The binder covered a surface of small nuclear ribonucleoprotein polypeptide B from Tritrichomonadida formed mainly by a helix and the loop and strand that follow it. The binder was a 121-residue nanobody, numbered here sequentially rather than by an antibody scheme. All structures were predicted, and every effect came from comparing modelled interfaces, with nothing measured.

Target sequence: MTLPIAPNQTLYIKNLDDKISVSELKRQLYCLFSFVGPVVDIEARKGAKTRGQAWVSFISVDAASIAMQRLQGFNLLGKEMNISYAKDKSKSLNDYMEFMKRNVAQEEESETEEPIIRETPILKVEGYPPRTKDTILAVLFRQIKGLQKVEIKEGNYALVHYESATSATEALNHFQNFRVSGEYRLSVQYWNAEEQA

Starting nanobody: QVQLVESGGGLVQAGGSLRLSCAASGFTFSEGNMYWYRQAPGKEREWVAAIISMGGLTRYADSVKGRFTISRDNAKNTVYLQMNSLKPEDTAVYYCNVNLMTSDGRIYTYWGQGTQVTVSA

The two are predicted to dock like this:
């Protein structure tokens, strides 16, 4: 193991899905990582040595560090992301820094843990705007490690599947009453599969 | 060219309310992720709120949850920050930030000039 790379604004991500286009991968990463803070650049390529990898650069080191902490091992499109600090800054990040004064942005710190009452790996999610697509919900719920799929159901609710009840509980606590848009707030509860029978 | 112009700052007594606006131009507004930051005297600039273009998702710093509401009006190309139950510790210069990815994968991020909010005891 070489010396640890010092915290910096660019994250190196590996173990990414390499079956979708680079454009779609960048869009998925952008949507996910933008939730933590402003992203200034994403690099991804299809080459034999570079596929399944990406570089995501944030406006600040603190945003990058928080994103690495929150998203380490996050299951994106079926694969757990492996995130580390990058050795080299991206060209777009360098261009941004040259154009603007150095900026330091601080992310909030919060604790949102709640007691577990009824653990299941599947959540029933309601309260999002009508016609919300499953891809939008998937971007949101992928912030919690272990997301497997999101299914929009008739009746304007979704089933959000995690690989474990522990992951589902983290998501339930994190997204309860989450304000999506205007007056829309998420209502998240454990899903009892027997109720569908 | 991208321009962000914050307005609505001012002097207000503790417990009062202000509504900040950020008028945006020079990009497809509906595609922008919009952020509010603030910088108190002698402190680092800190994140306050975000409104993400996809689905209109919002997120808030713990220090402002329940008191501040971010919203956007795509017809007016404007983002708002409704600040209620203001406290002296909310005193800061408030900055608007836009971040977006175009269809060709290029990412743009810009800051406004800021607007001063002063909350007196």
């Amino acid at each position: 193991m070489t010396l640890p790379i010092a915290p910096n604004q660019t994250l190196y991500i590996k173990n990414l899905d390499d079956k979708i286009s680079v454009s779609e991968l960048k869009r998925q990463l952008y949507c996910l990582f933008s939730f933590v803070g402003p992203v200034v650049d994403i690099e991804a390529r299809k080459g034999a040595k570079t596929r399944g990898q990406a570089w995501v650069s944030f406006i600040s080191v603190d945003a990058a560090s928080i994103a690495m902490q929150r998203l380490q091992g996050f299951n994106l499109l079926g694969k757990e992301m492996n995130i580390s600090y990058a050795k080299d800054k991206s060209k777009s990040l360098n261009d941004y820094m040259e154009f603007m004064k150095r900026n330091v942005a601080q992310e909030e710190e919060s604790e949102t843990e709640e007691p577990i009452i009824r653990e299941t790996p599947i959540l029933k999610v309601e309260g999002y705007p009508p016609r919300t697509k499953d891809t939008i919900l998937a971007v949101l719920f992928r912030q919690i490690k272990g997301l497997q799929k999101v299914e929009i159901k008739e009746g304007n609710y979704a089933l959000v599947h995690y690989e474990s009840a522990t992951s589902a509980t983290e998501a339930l606590n994190h997204f309860q009453n989450f304000r999506v848009s205007g007056e829309y707030r998420l209502s998240v509860q454990y899903w009892n599969a027997e109720e569908q029978a | 060219q991208v321009q962000l112009v914050e307005s609505g700052g001012g002097l207000v007594q503790a417990g009062g309310s202000l509504r900040l606006s950020c008028a945006a131009s020079g990009f497809t507004f509906s595609e922008g992720n919009m952020y509010w930051y603030r910088q108190a005297p002698g402190k680092e600039r800190e994140w306050v709120a975000a409104i993400i273009s996809m689905g209109g998702l919002t997120r808030y710093a713990d220090s402002v949850k329940g008191r501040f509401t971010i919203s956007r009006d795509n017809a007016k190309n404007t983002v708002y920050l409704q600040m209620n139950s203001l406290k002296p510790e909310d005193t800061a210069v408030y900055y608007c930030n836009v971040n977006l990815m175009t269809s060709d994968g290029r990412i743009y991020t810009y800051w406004g000039q800021g607007t001063q909010v002063t909350v007196s005891a």

Each round made one or two replacements in the reference, the best design up to that point.

## Round 1: position 109

Binder threonine 109, which lay in CDR3 against target Tyr96, was changed to serine. Predicted affinity turned out far lower, and the replacement was dropped. No reliable binding arrangement emerged. Serine lacks threonine's methyl group and may have offered the aromatic ring too little surface.

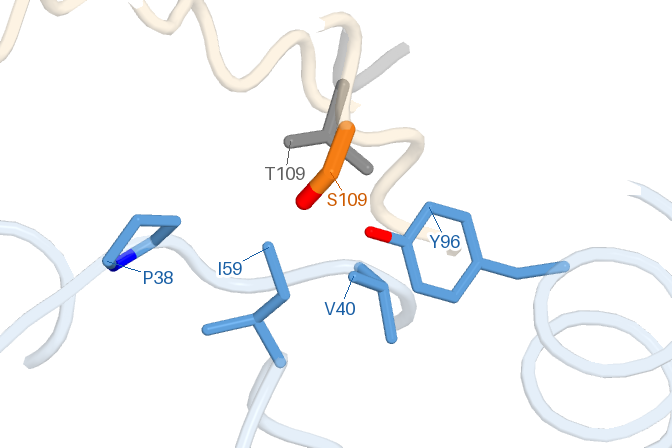
Threonine 109 to serine near target Pro38, Val40, Ile59 and Tyr96, with the old side chain gray, the new one orange and target residues blue. Throughout, dashed lines are the polar contacts of just the one model drawn; a bond that most other predictions lack is treated as absent in the text.

## Round 2: position 33

Binder asparagine 33 in CDR1, hydrogen-bonded to target Tyr30 and Ser34, became phenylalanine. In silico, this lowered affinity sharply, and the reference stood. The variant could not be placed with confidence. Phenylalanine cannot make those bonds and was possibly too bulky.

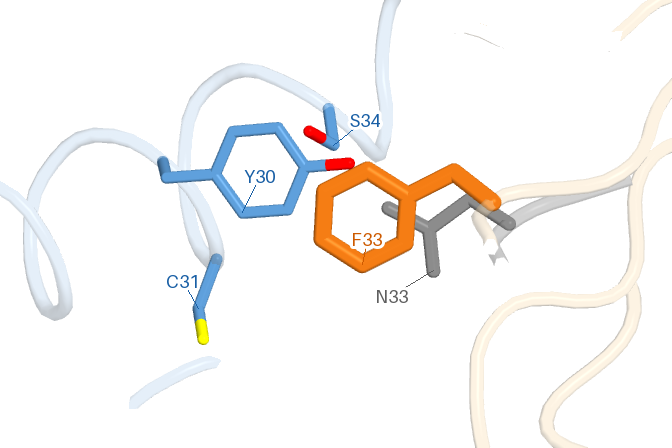
Asparagine 33 to phenylalanine near target Tyr30, Cys31 and Ser34.

## Round 3: positions 57 and 103

This round paired binder leucine 57 to threonine with serine 103 to aspartate. Leu57 in CDR2 had rested on target Phe35, while Ser103 in CDR3 grazed target Arg27. The pair seemed inconsequential for predicted binding and was not kept. Both contacts persisted, although the binder shifted and its Thr109 left target Tyr96. Asp103 apparently remained too peripheral to form a salt bridge.

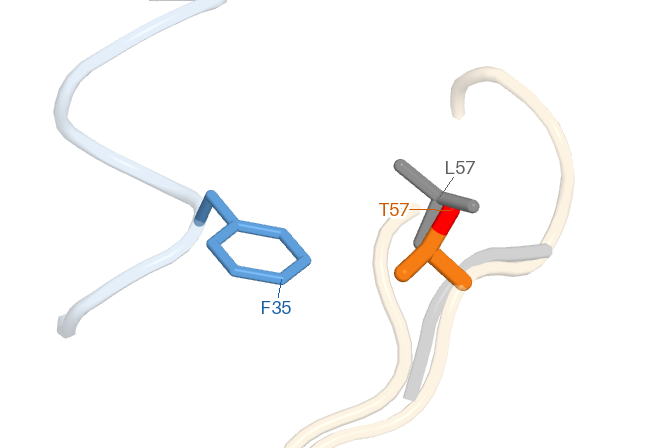
Leucine 57 to threonine beside target Phe35.

## Round 4: positions 54 and 55

In CDR2, binder methionine 54 became isoleucine and glycine 55 became phenylalanine. Met54 had touched target Cys31, and Gly55 had no consistent partner. Computed affinity was essentially unchanged, so neither was retained. In a shifted pose, Ile54 still met Cys31 and Phe55 only brushed it, suggesting that the added ring buried little surface.

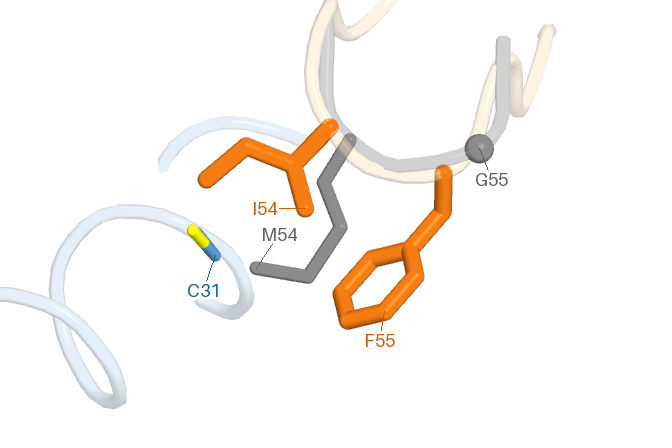
Methionine 54 to isoleucine and glycine 55 to phenylalanine near target Cys31.

## Round 5: positions 57 and 59

The replacements were binder leucine 57 to arginine and arginine 59 to methionine. Both CDR2 residues had contacted target Phe35, and Arg59 also hydrogen-bonded to its backbone while lying near the like-charged target Arg70. Modelling indicated a large drop in affinity, and both were discarded. No dependable pose was found. Losing the backbone bond or placing a charge beside Phe35 could have been responsible, but the two were not separated.

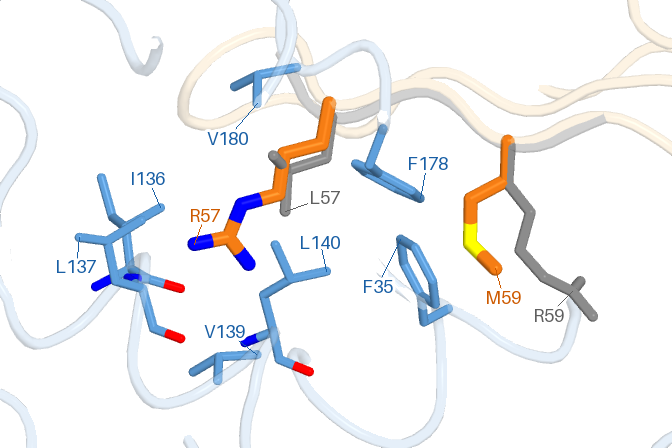
Leucine 57 to arginine and arginine 59 to methionine, with target residues including Phe35, Leu137 and Phe178.

## Round 6: positions 35 and 109

Binder tyrosine 35 to tryptophan was combined with threonine 109 to asparagine. Tyr35 in CDR1 had hydrogen-bonded to the backbone of target Ser34 and lain over Gly37 and Pro38, while Thr109 touched target Tyr96. The combination appeared favorable to predicted binding and became the reference. As the binder shifted, Trp35 gave up the hydrogen bond but spanned target Phe35, Val36, Gly37 and Pro38, and Asn109 still met Tyr96. The broader ring plausibly suited this nonpolar stretch, though neither replacement was tested alone.

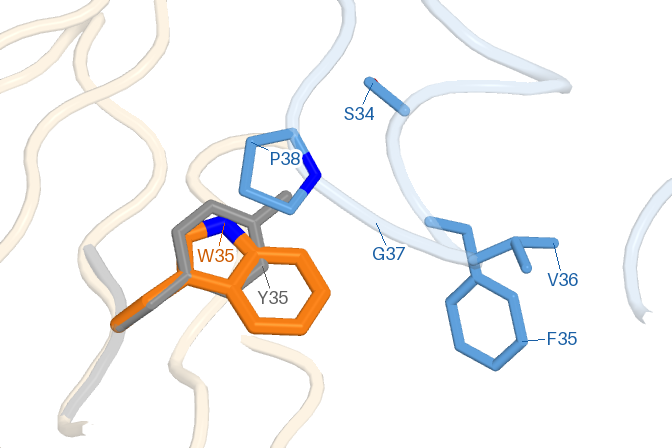
Tyrosine 35 to tryptophan beside target Ser34 through Pro38.

## Round 7: positions 54 and 99

Binder methionine 54, next to target Cys31, became isoleucine, and asparagine 99 became valine. Asn99 in CDR3 had hydrogen-bonded to target Tyr30 and the Val39 backbone, and touched Pro38. Modelled affinity fell steeply, and the reference was kept. The complex had no credible pose. Since Ile54 had been tolerated in round 4, albeit in another context, loss of the asparagine amide was the likelier cause.

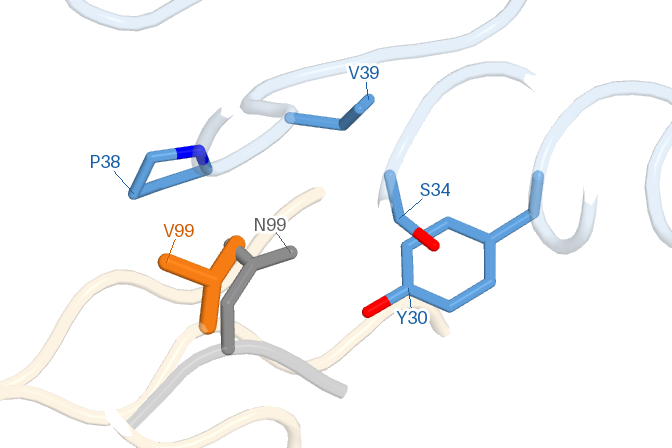
Asparagine 99 to valine near target Tyr30, Ser34, Pro38 and Val39.

## Round 8: position 105

Binder glycine 105 in CDR3, which had no regular target partner, became leucine. In silico, this raised affinity, and the variant became the reference. Leu105 reached target Ser23, while the pose moved and binder Met101 lost contact with target Lys26 and Arg27. The added surface against the helix may have outweighed that loss.

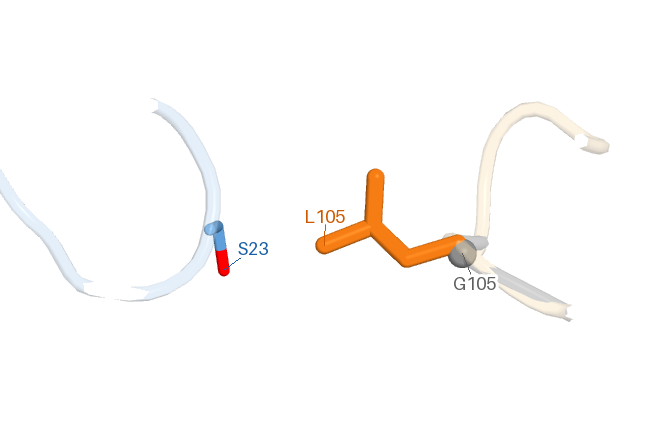
Glycine 105 to leucine beside target Ser23.

## Round 9: position 33

Binder asparagine 33, now hydrogen-bonded only to target Ser34, was changed to alanine. This seemed strongly unfavorable to predicted binding and was rejected. Ala33 made no lasting contact, although binder Met101 regained target Arg27 in the shifted pose. With both a large and a small nonpolar residue faring badly here, hydrogen bonding probably mattered more than size.

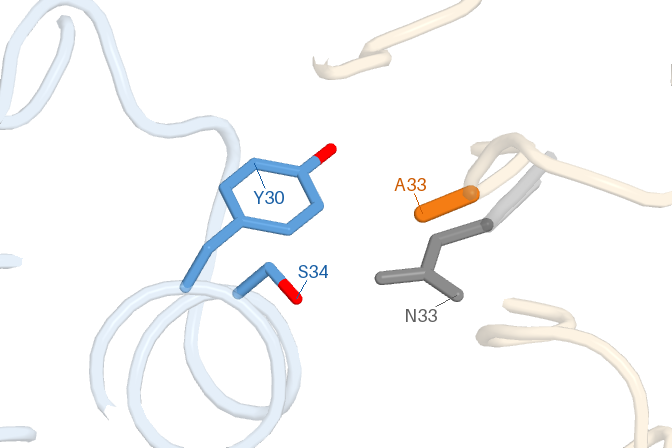
Asparagine 33 to alanine near target Tyr30 and Ser34.

## Round 10: position 52

Binder isoleucine 52, set against target Phe35 from CDR2, became asparagine. Predicted affinity came out lower, leaving the reference in place. Asn52 still touched Phe35, and a shift brought binder Leu105 against target Arg27. A polar amide was presumably a poorer partner for the phenyl ring than a branched hydrocarbon.

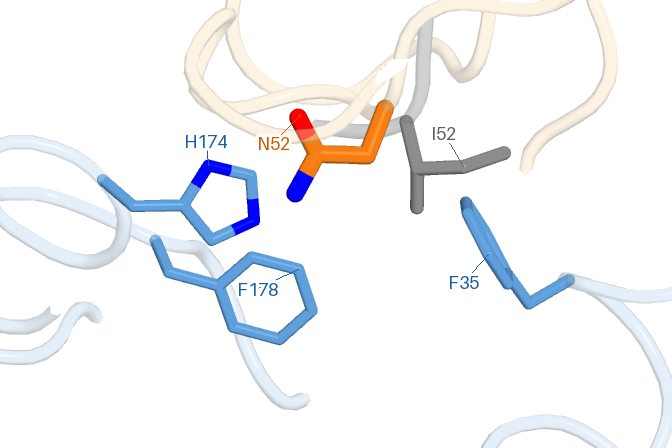
Isoleucine 52 to asparagine near target Phe35, His174 and Phe178.

## Round 11: position 109

Binder asparagine 109, in contact with target Tyr96, became aspartate. The calculations pointed to reduced affinity, and Asn109 was retained. The pose shifted, and Asp109 kept the contact while adding a hydrogen bond to Tyr96. That bond may not have repaid the cost of removing water from a charged group.

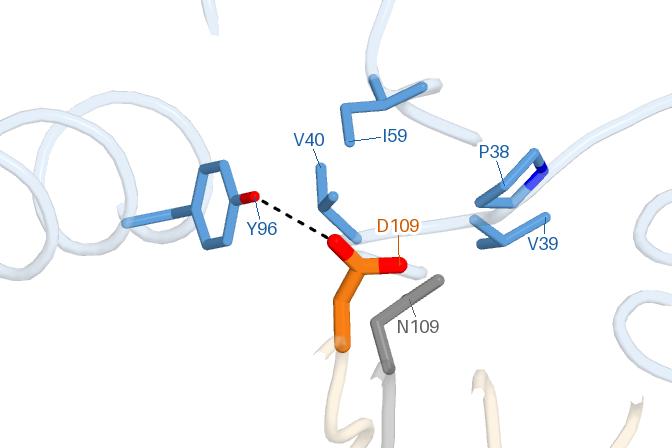
Asparagine 109 to aspartate near target Pro38, Val40, Ile59 and Tyr96.

## Round 12: position 107

Binder isoleucine 107 in CDR3, nestled against target Tyr30 and Val39 through Ile42, became leucine. In the reference, this appeared highly unfavorable to modelled binding, and it was not adopted. No trustworthy pose resulted. Because the two residues are isomers, the site probably depended on isoleucine's branching as well as its hydrophobicity.

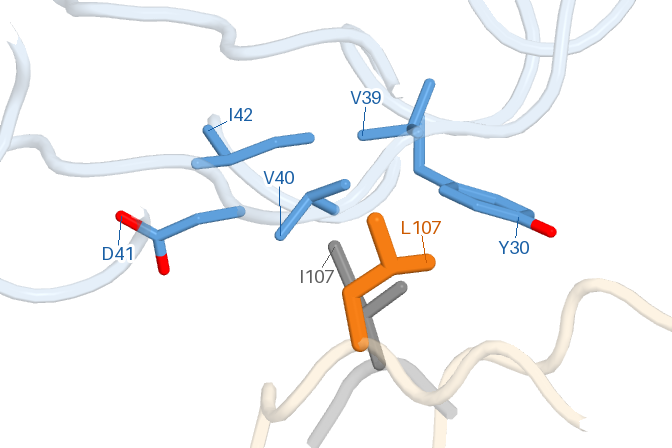
Isoleucine 107 to leucine near target Tyr30 and Val39 through Ile42.

## Round 13: position 97

Binder asparagine 97, which only skimmed target Pro38 from the base of CDR3, became aspartate. Computed affinity turned out much lower, and the reference was unchanged. The binder moved, but the faint contact persisted, so the contacts did not explain the loss. An unpaired charge near the interface was one possibility.

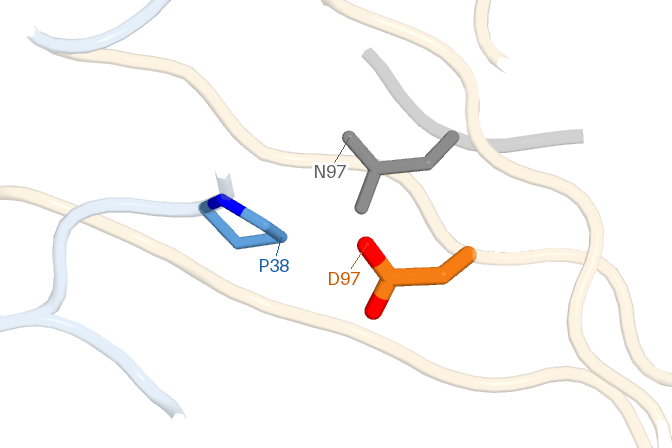
Asparagine 97 to aspartate beside target Pro38.

## Round 14: positions 105 and 107

Binder leucine 105 became arginine and isoleucine 107 became serine. Leu105 had touched target Ser23, and Ile107 had lain between target Tyr30 and Val39 through Ile42. In silico, the pair greatly reduced affinity and was set aside. The binding arrangement was left uncertain. Serine removed most of the nonpolar bulk at 107, and arginine may have been repelled by target Lys26 and Arg27, but neither effect was isolated.

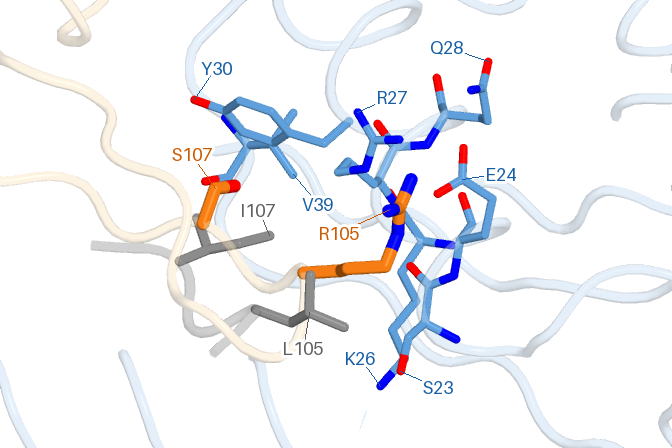
Leucine 105 to arginine and isoleucine 107 to serine, with target residues including Ser23, Lys26, Arg27, Tyr30 and Val39.

## Round 15: position 107

Binder isoleucine 107, with the same contacts to target Tyr30 and Val39 through Ile42, became threonine. This seemed very unfavorable to predicted binding and was not carried forward. In a shifted pose, Thr107 kept Tyr30 and hydrogen-bonded to the Val40 backbone, but lost the nonpolar contacts along the strand. Threonine branches like isoleucine, so together with the leucine result this suggested a need for both shape and nonpolar bulk.

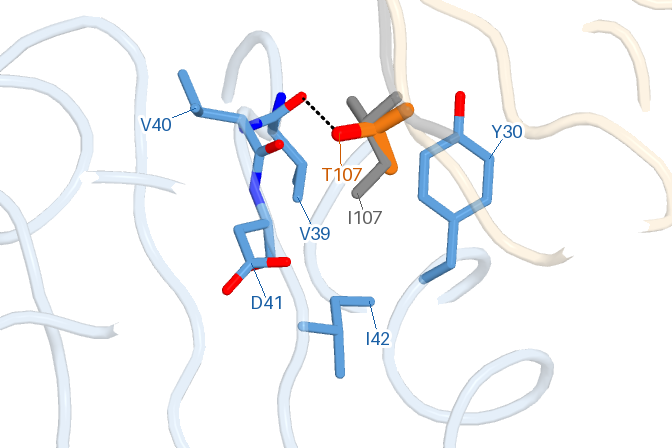
Isoleucine 107 to threonine near target Tyr30 and Val39 through Ile42.

## The resulting design and its interface

The best design was that of round 8, carrying tyrosine 35 to tryptophan, glycine 105 to leucine and threonine 109 to asparagine. It was predicted to bind far better than the starting nanobody, although its modelled interface was only moderately confident.

Final nanobody: QVQLVESGGGLVQAGGSLRLSCAASGFTFSEGNMWWYRQAPGKEREWVAAIISMGGLTRYADSVKGRFTISRDNAKNTVYLQMNSLKPEDTAVYYCNVNLMTSDLRIYNYWGQGTQVTVSA

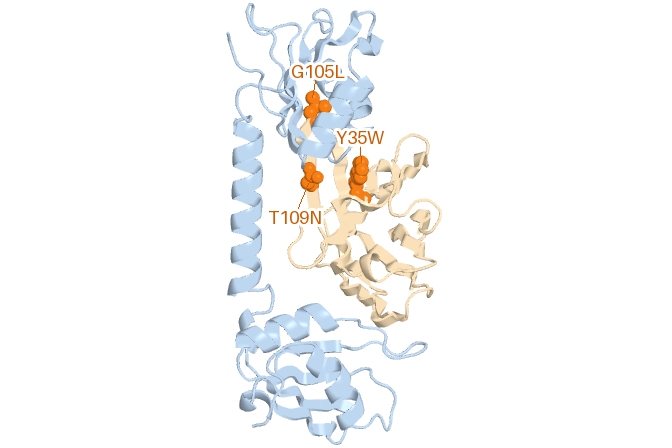
The final complex, with the target pale blue, the binder pale orange and side chains that differ from the start as orange spheres.

The predictions favored nonpolar cover over target Tyr30 and Phe35 through Ile42, held by a few well-placed hydrogen bonds. On the binder, this meant isoleucine at 107 against Tyr30 and the strand, a hydrophobic residue at 52 against Phe35, and leucine at 105 reaching Ser23. Tryptophan at 35 over the loop was favored together with asparagine at 109 beside Tyr96. The polar anchors were binder Asn33, bonded to target Ser34, and probably Asn99 and Arg59, which bonded to the target backbone but were changed only in pairs.

The predictions argued against nonpolar residues at 33, a polar residue at 52, aspartate at 97 or 109, serine at 109, and smaller or differently branched side chains at 107. New hydrogen bonds were not expected to compensate for lost nonpolar fit or an added charge.